Interviewer: What surface does this minibinder cover on its target, an Immunity protein 35 domain-containing protein from the Terrabacteria group?

Designer: Mostly loops, which offer a hydrophobic patch, exposed backbone groups and a polar, partly acidic stretch. The structures and the effect of each replacement are inferred from computation, not measured.

Interviewer: The target sequence is: MTPDNRPAPPLSAREAEQIALRLLARSTEDDGIPRVILGSPVEAGPNWVFFFQGRGYVERGDLAEMLVGNMPIVVPRDGGAPYSLSSQEDTDVQIQRMVHDADR

The 63-residue starting binder is: SKKKEKEYEKLLKWLEKRLRKAFENGNVQISGKLFFTSKPMSYDEALDLIIEELDEKFEKEEE

The two are predicted to dock like this:
Amino acid sequence: MTPDNRPAPPLSAREAEQIALRLLARSTEDDGIPRVILGSPVEAGPNWVFFFQGRGYVERGDLAEMLVGNMPIVVPRDGGAPYSLSSQEDTDVQIQRMVHDADR
Amino acid sequence: SKKKEKEYEKLLKWLEKRLRKAFENGNVQISGKLFFTSKPMSYDEALDLIIEELDEKFEKEEE
Repeated sequence: MTPDNRPAPPLSAREAEQIALRLLARSTEDDGIPRVILGSPVEAGPNWVFFFQGRGYVERGDLAEMLVGNMPIVVPRDGGAPYSLSSQEDTDVQIQRMVHDADR
Repeated sequence: SKKKEKEYEKLLKWLEKRLRKAFENGNVQISGKLFFTSKPMSYDEALDLIIEELDEKFEKEEE
């Protein structure tokens, strides 16, 4: 049994969210704008996808905290390295492609 | 008012600077319910949305 070669269980939405929040905290170090995740995590086939925005903008309408170019974070459910969605395609198209590829 | 006009201009410059930096990094979308969150947009489209937000914020104070 050691080493154990069974696949690890996939990350839950909550576990993936904590990973996304740690990445967002790094971005906050750069510009001083606290971030919040918008809505529920999106389950896209093998991935969790997190939309986010500046907290002051969401909670108070503070335009000084509005983020621009804040592409959603992708957290692979298998624990692979997180990444950002491409800014060159509709986010809906990218998410649907992840879902369709998982069905194959 | 003059104070209100200075506040508007300061905030617009701040947001334009952030928009320009996003476009330099190739990040051409704005996530959030007030902007198109699922599609690429041009710099001018994004700037127009930002100006609409600013105008709306400062017009409420005229009543």

How do they fit together?

Designer: The binder's two helices cover target Leu63, Ala64, Met66 and Val68. The long loop between them runs along target Gly69 to Met71 and Ser87 to Thr91. Every trial alters the best binder so far, which we call the parent sequence.

Interviewer: Would swapping the parent sequence for the N27T and I30Q variant improve our hit?

Designer: No, it is a large predicted setback. In the binder's loop, Asn27 rests on target Gly69 and Ile30 on target Val68, whereas the variant cannot be placed reliably. A polar glutamine may suit that valine poorly, but either replacement could be responsible.

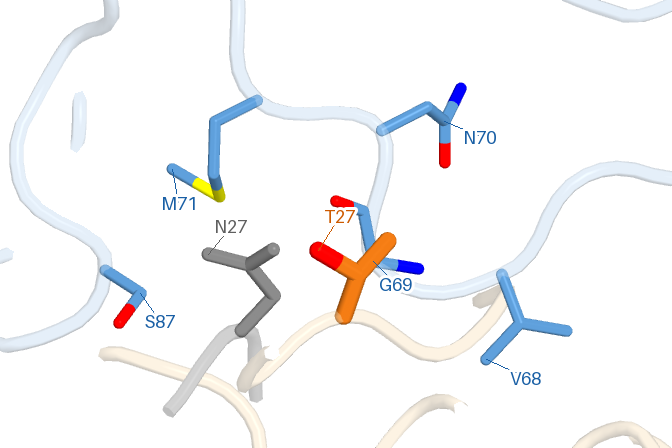
N27T overlaid on the parent pose near target Val68, Gly69 and Ser87, with the old side chain gray, the new one orange and target residues blue. The close-ups each come from a single predicted structure, whose polar contacts are dashed; the description keeps to bonds found in a majority of the models.

Interviewer: Does L19Y make this a better binder?

Designer: No, a far worse one in the prediction. Binder Leu19, on the first helix, only grazes target Val68, and with tyrosine no convincing complex forms. Perhaps the larger ring has no room there.

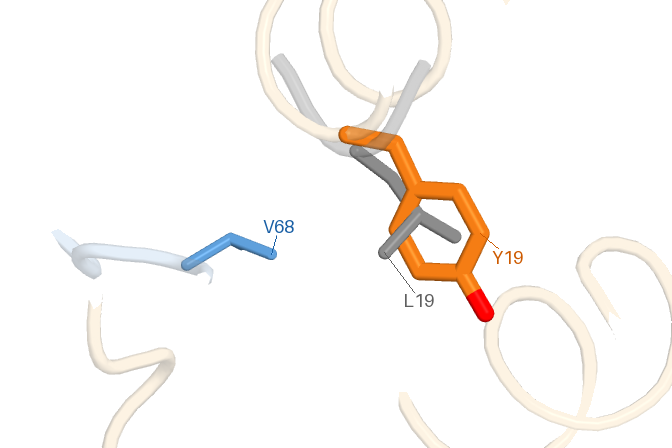
L19Y overlaid on the parent pose beside target Val68.

Interviewer: If we make R18Y, do we lose affinity?

Designer: Yes, predicted affinity falls sharply. Binder Arg18 reaches from the first helix to hydrogen-bond with the backbone of target Met66. Tyrosine leaves the binding mode uncertain, plausibly because a rigid ring cannot mimic that long, flexible donor.

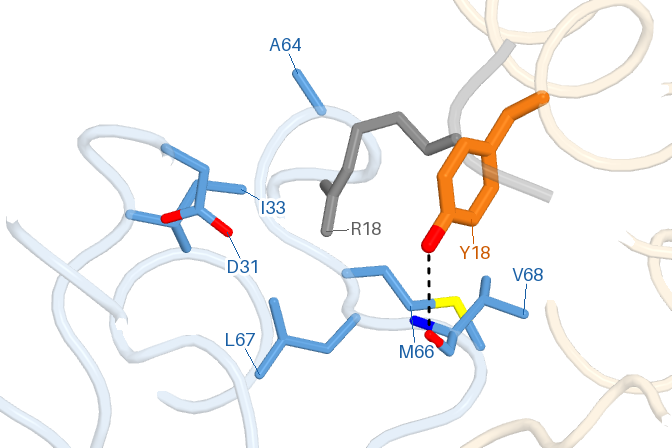
R18Y near target Ala64, Met66 and Leu67.

Interviewer: What do R18K and S31N do to the strength of the complex?

Designer: They are predicted to weaken it greatly. Besides the Arg18 bond, the parent has hydrogen bonds from its Ser31 backbone to target Gln53 and Asn70. The variant finds no dependable position. Lysine keeps the charge, so arginine's reach and forked tip may matter, though S31N clouds that reading.

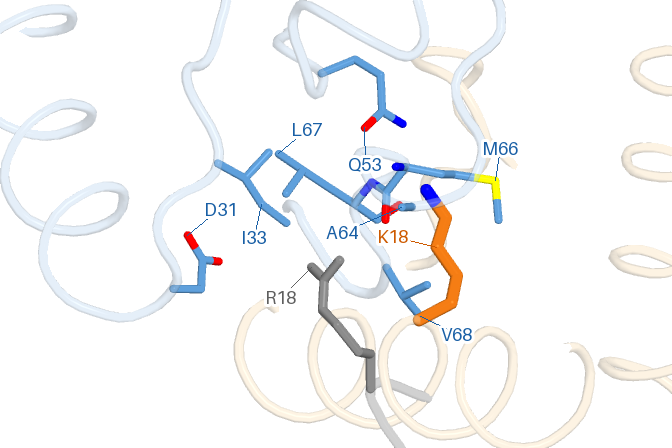
R18K overlaid on the parent pose near target Ala64, Met66 and Val68.

Interviewer: Is L11K better, worse or the same as the parent sequence for binding?

Designer: Far worse, as modelled. Binder Leu11, on the first helix, lies against target Leu63 and Ala64. Lysine gives no trustworthy arrangement, probably because a charge is costly on this nonpolar patch.

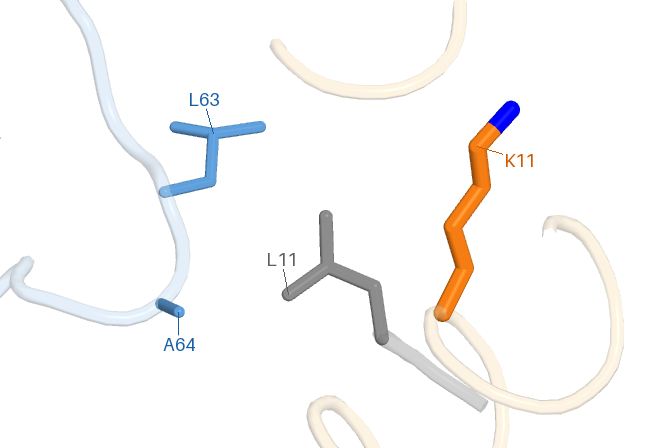
L11K overlaid on the parent pose beside target Leu63 and Ala64.

Interviewer: Will I50T let the binder engage the target more strongly?

Designer: No, much less strongly by prediction. Binder Ile50, on the second helix, meets target Met66, and with threonine the docking becomes unclear. Both side chains branch near the backbone, so the loss of hydrophobic character is a likely cause.

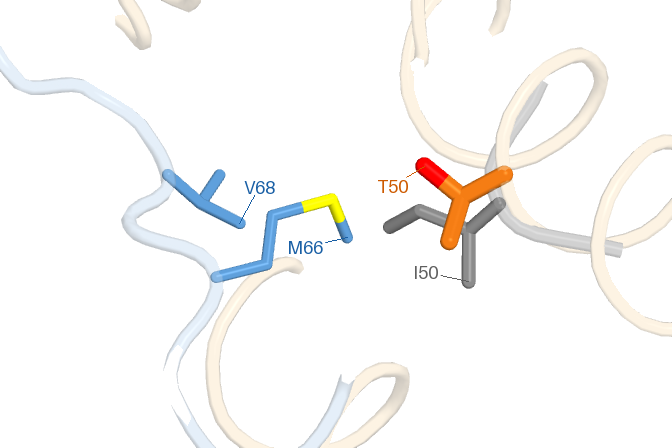
I50T overlaid on the parent pose near target Met66 and Val68.

Interviewer: Would moving to Q29G with P40D improve our hit?

Designer: No, a major setback is expected. Binder Gln29 pairs its backbone with target Gly69, leans on target Met71 and hydrogen-bonds to the backbone of target Ser87 and Glu89. Binder Pro40 covers target Gln88 to Asp90. The variant has no reliable fit. Glycine removes a bridging side chain and aspartate brings acid toward acid, so both could hurt.

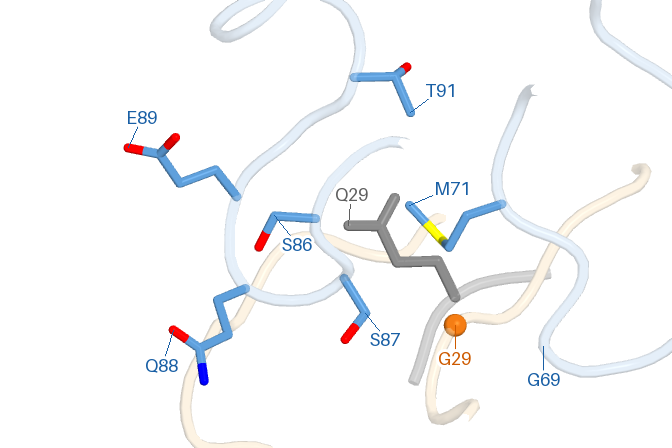
Q29G among target Gly69, Met71, Ser87 and Glu89.

Interviewer: Do L19M and A22L make a better binder?

Designer: No, the computed result is far worse. Both first-helix positions face target Val68, binder Ala22 closely and Leu19 lightly, and the variant has no clear placement. Leucine may overfill the alanine's space, but this trial does not isolate it.

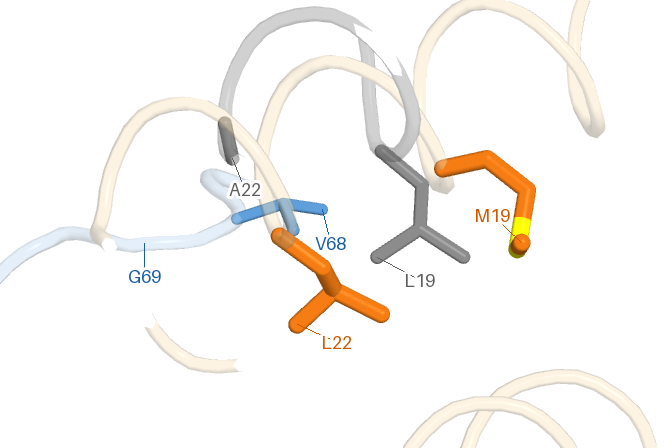
L19M and A22L overlaid on the parent pose near target Val68 and Gly69.

Interviewer: If we make K33P and L34P, do we lose affinity?

Designer: No, we gain a great deal of predicted affinity, and this becomes the parent sequence. Neither Lys33 nor Leu34 in the binder's loop touches the target consistently. Now Pro33 sits against target Gln53 and Val58, while Pro34 still has no lasting contact. Prolines restrict the backbone, so the pair may hold the loop in a useful shape as well as add packing. Neither can be credited alone.

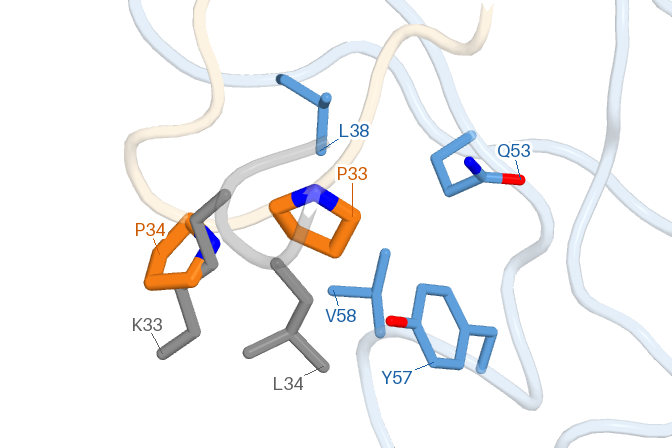
K33P and L34P near target Leu38, Gln53, Tyr57 and Val58.

Interviewer: What do F36I and K39I do to the strength of that complex?

Designer: They weaken it severely in the prediction. In the binder's loop, Lys39 lies along target Asp90, while Phe36 has no steady partner. The variant cannot be positioned with confidence. Losing a positive charge beside an acid could matter, as could reshaping the loop.

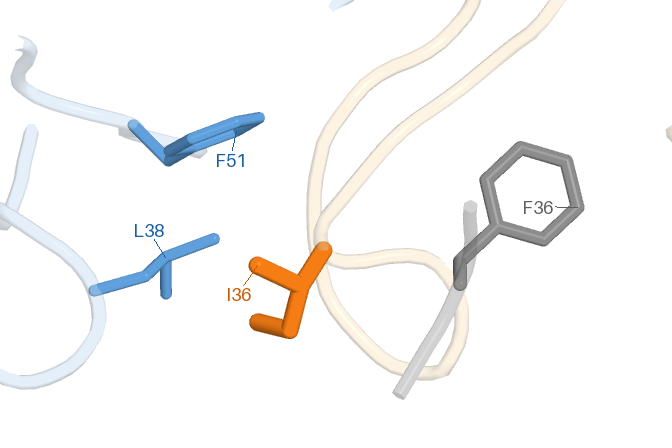
F36I overlaid on the parent pose near target Leu38 and Phe51.

Interviewer: Is N27S with S38T better, worse or the same?

Designer: Worse, as predicted. Binder Asn27 touches target Gly69, whereas Ser27 hydrogen-bonds to target Ser87 and Gln88. Binder Thr38 keeps the backbone pairing with target Thr91, loses another bond to it and touches target Asp92. With other contacts appearing too, these changes do not explain the decline.

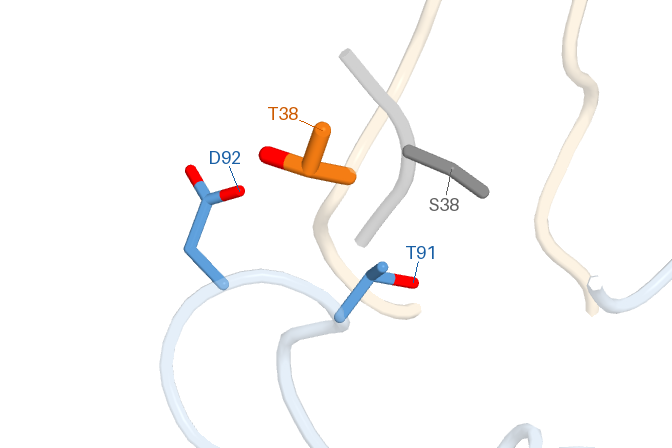
S38T beside target Thr91 and Asp92.

Interviewer: Will G26T and K57M let the binder engage more strongly?

Designer: No, far less strongly in the model. The backbone of binder Gly26 bonds to target Ser87, and Lys57 on the second helix rests on target Leu63. No credible complex emerges afterward. The start of the loop may need glycine's backbone freedom, though K57M could contribute.

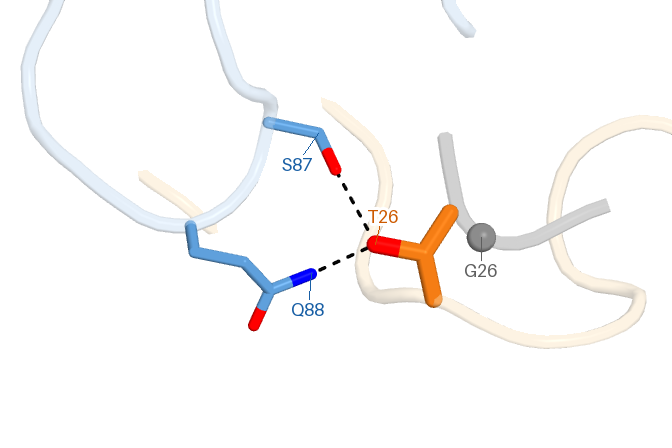
G26T near target Ser87 and Gln88.

Interviewer: Would swapping the parent sequence for the W14I variant improve our hit?

Designer: Yes, it is a predicted improvement, and it is carried forward with the prolines. On the binder's first helix, Trp14 touches target Ala64 and bonds to its backbone, while Ile14 makes no consistent contact. Elsewhere, binder Leu19 settles on target Val68, and the backbone of binder Asn25 bonds to target Gln88. Removing the bulky ring may let the helix seat better.

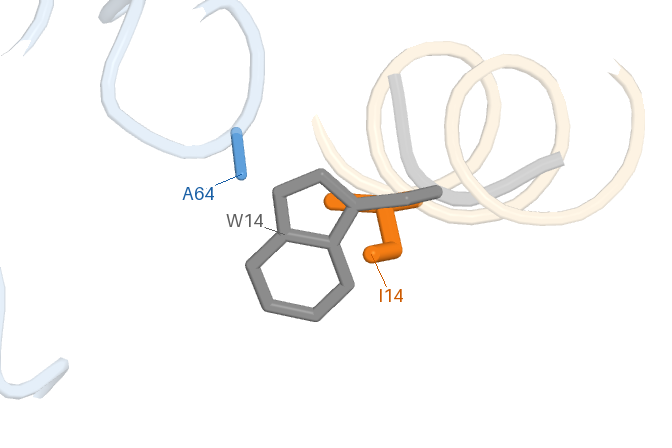
W14I beside target Ala64.

Interviewer: Do Q29F and F35L make this a better binder?

Designer: No, a worse one by prediction. Binder Phe29 keeps the backbone pairing with target Gly69 and contacts target Asn70, Met71, Pro72 and Thr91, but lacks glutamine's bonds to target Ser87 and Glu89. Binder Leu35 brushes target Tyr57, where Phe35 has no regular contact. Extra packing may not repay the lost hydrogen bonds, although the replacements are not separated.

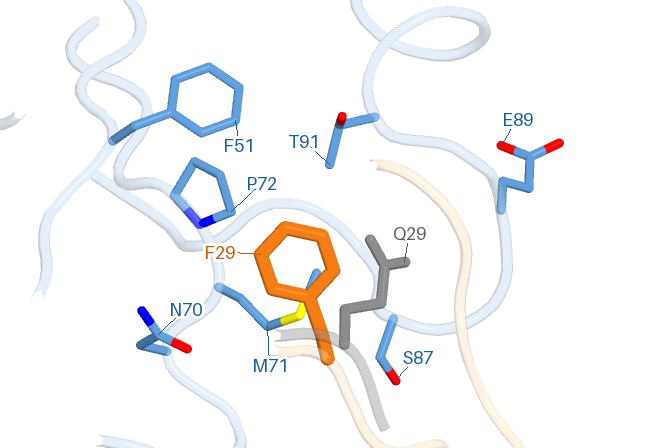
Q29F among target Asn70, Met71, Pro72 and Thr91.

Interviewer: If we make F36M, do we lose affinity?

Designer: No, predicted affinity is about the same, and the parent sequence stays. Unlike Phe36, binder Met36 reaches target Phe51, but binder Pro33 leaves target Val58. The two effects may cancel.

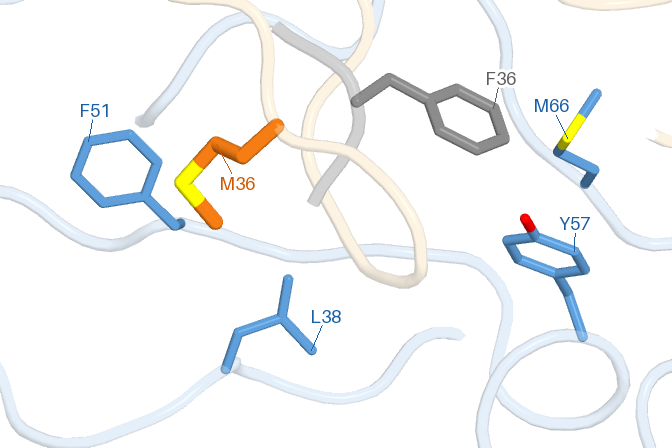
F36M near target Leu38, Phe51, Tyr57 and Met66.

Interviewer: What do I30S and S31L do to the strength of the complex?

Designer: They weaken the modelled complex. The binder shifts, with Leu31 taking over target Val68 from Ile30 and pairing with the backbone of target Gly69 and Asn70. Binder Ser30 moves to target Met71 and Ser87, and binder Gln29 loses its pairing with target Gly69. The loop seems to slide into a poorer alignment that keeps a hydrophobic group on the valine.

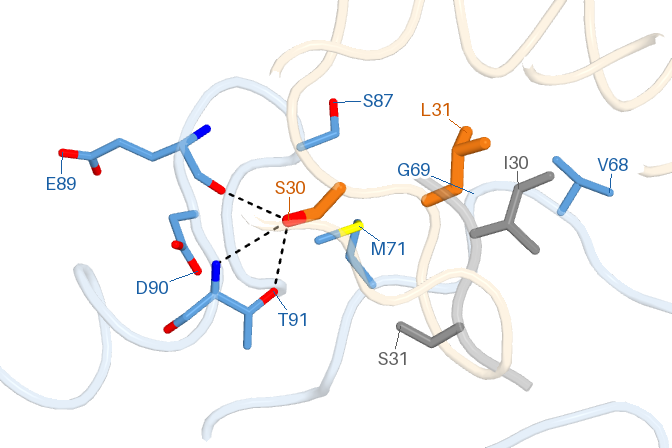
S31L and I30S near target Val68, Gly69, Met71 and Ser87, with the old binder overlaid on the new pose.

Interviewer: Is P40D alone better, worse or the same as the parent sequence?

Designer: Far worse in the prediction. Binder Pro40 lies on target Gln88, Glu89 and Asp90, while Asp40 holds no steady contact, and the bonds from binder Asn25 to target Gln88 and Asn27 to target Ser87 disappear. Charge repulsion and lost rigidity are both plausible. This replacement could suffice to explain its earlier result with Q29G.

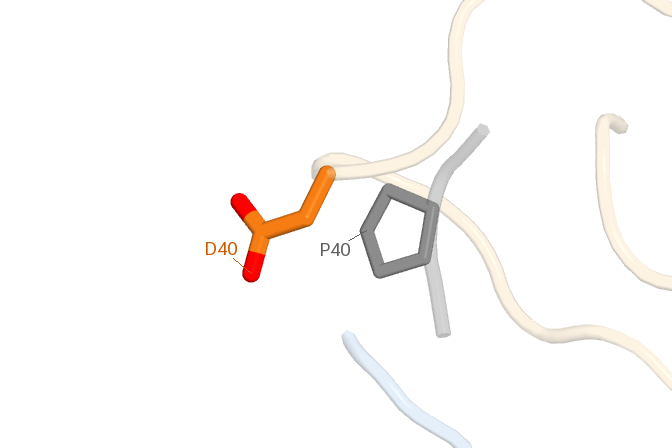
P40D with the old binder overlaid on the new pose and no target residue close enough to draw.

Interviewer: Will F35G let the binder engage more strongly?

Designer: No, about as strongly by prediction, so it is not adopted. Neither Phe35 nor Gly35 in the binder's loop has a persistent target contact, and contacts elsewhere mostly trade places. The ring appears dispensable, which hints that Q29F is the costlier half of its pairing with F35L.

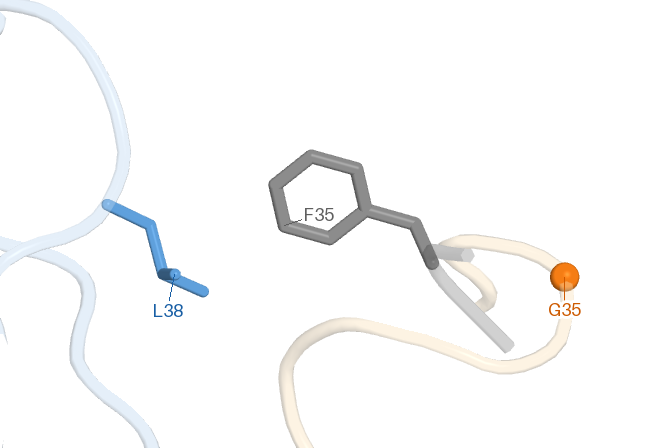
F35G near target Leu38.

Interviewer: Would swapping to the I50V variant improve our hit?

Designer: No, it is predicted to be a lateral change, and the parent sequence stands. Here binder Ile50 only skims target Met66 and Val68, and Val50 still skims the methionine. Valine resembles threonine in shape, suggesting that polarity rather than size is the trouble with I50T, though the parents differ.

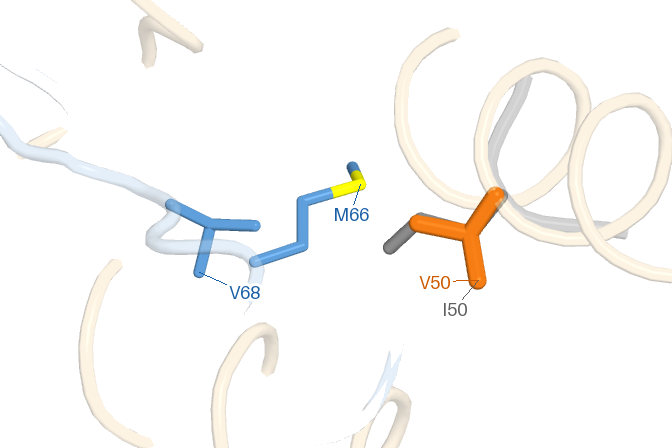
I50V near target Met66 and Val68.

Interviewer: Which design comes out best overall?

Designer: The one carrying W14I, K33P and L34P, which is predicted to bind far better than the start and has a confidently modelled interface.

Its sequence is: SKKKEKEYEKLLKILEKRLRKAFENGNVQISGPPFFTSKPMSYDEALDLIIEELDEKFEKEEE

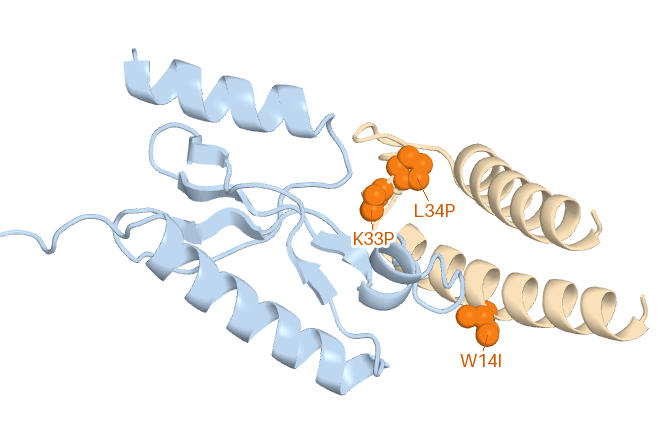
The whole final complex, with the target pale blue, the binder pale orange and side chains that differ from the start as orange spheres.

Interviewer: So what does this target want from a binder?

Designer: The predictions favor nonpolar cover for target Leu63, Ala64, Met66 and Val68, supplied by binder Leu11, Leu15, Leu19, Ala22, Ile30 and Leu54. They favor isoleucine over tryptophan at binder position 14, and accept isoleucine or valine at 50. The target's exposed backbone is met by the hydrogen-bonding side chains of binder Arg18 and Gln29, while the binder's own backbone bonds at Gln29, Ser31 and Ser38. In the loop, they favor the Pro33 and Pro34 pair, and Pro40 against the acidic stretch. Binder position 35 tolerates glycine, and 36 methionine.

They disfavor charge at binder position 11, polarity at 50, tyrosine at 18 or 19, and aspartate at 40. Replacements at binder positions 26, 27, 29, 30 and 31 also fare poorly, though only pairs support that, so the cautious choice is to preserve that segment and its alignment with the target.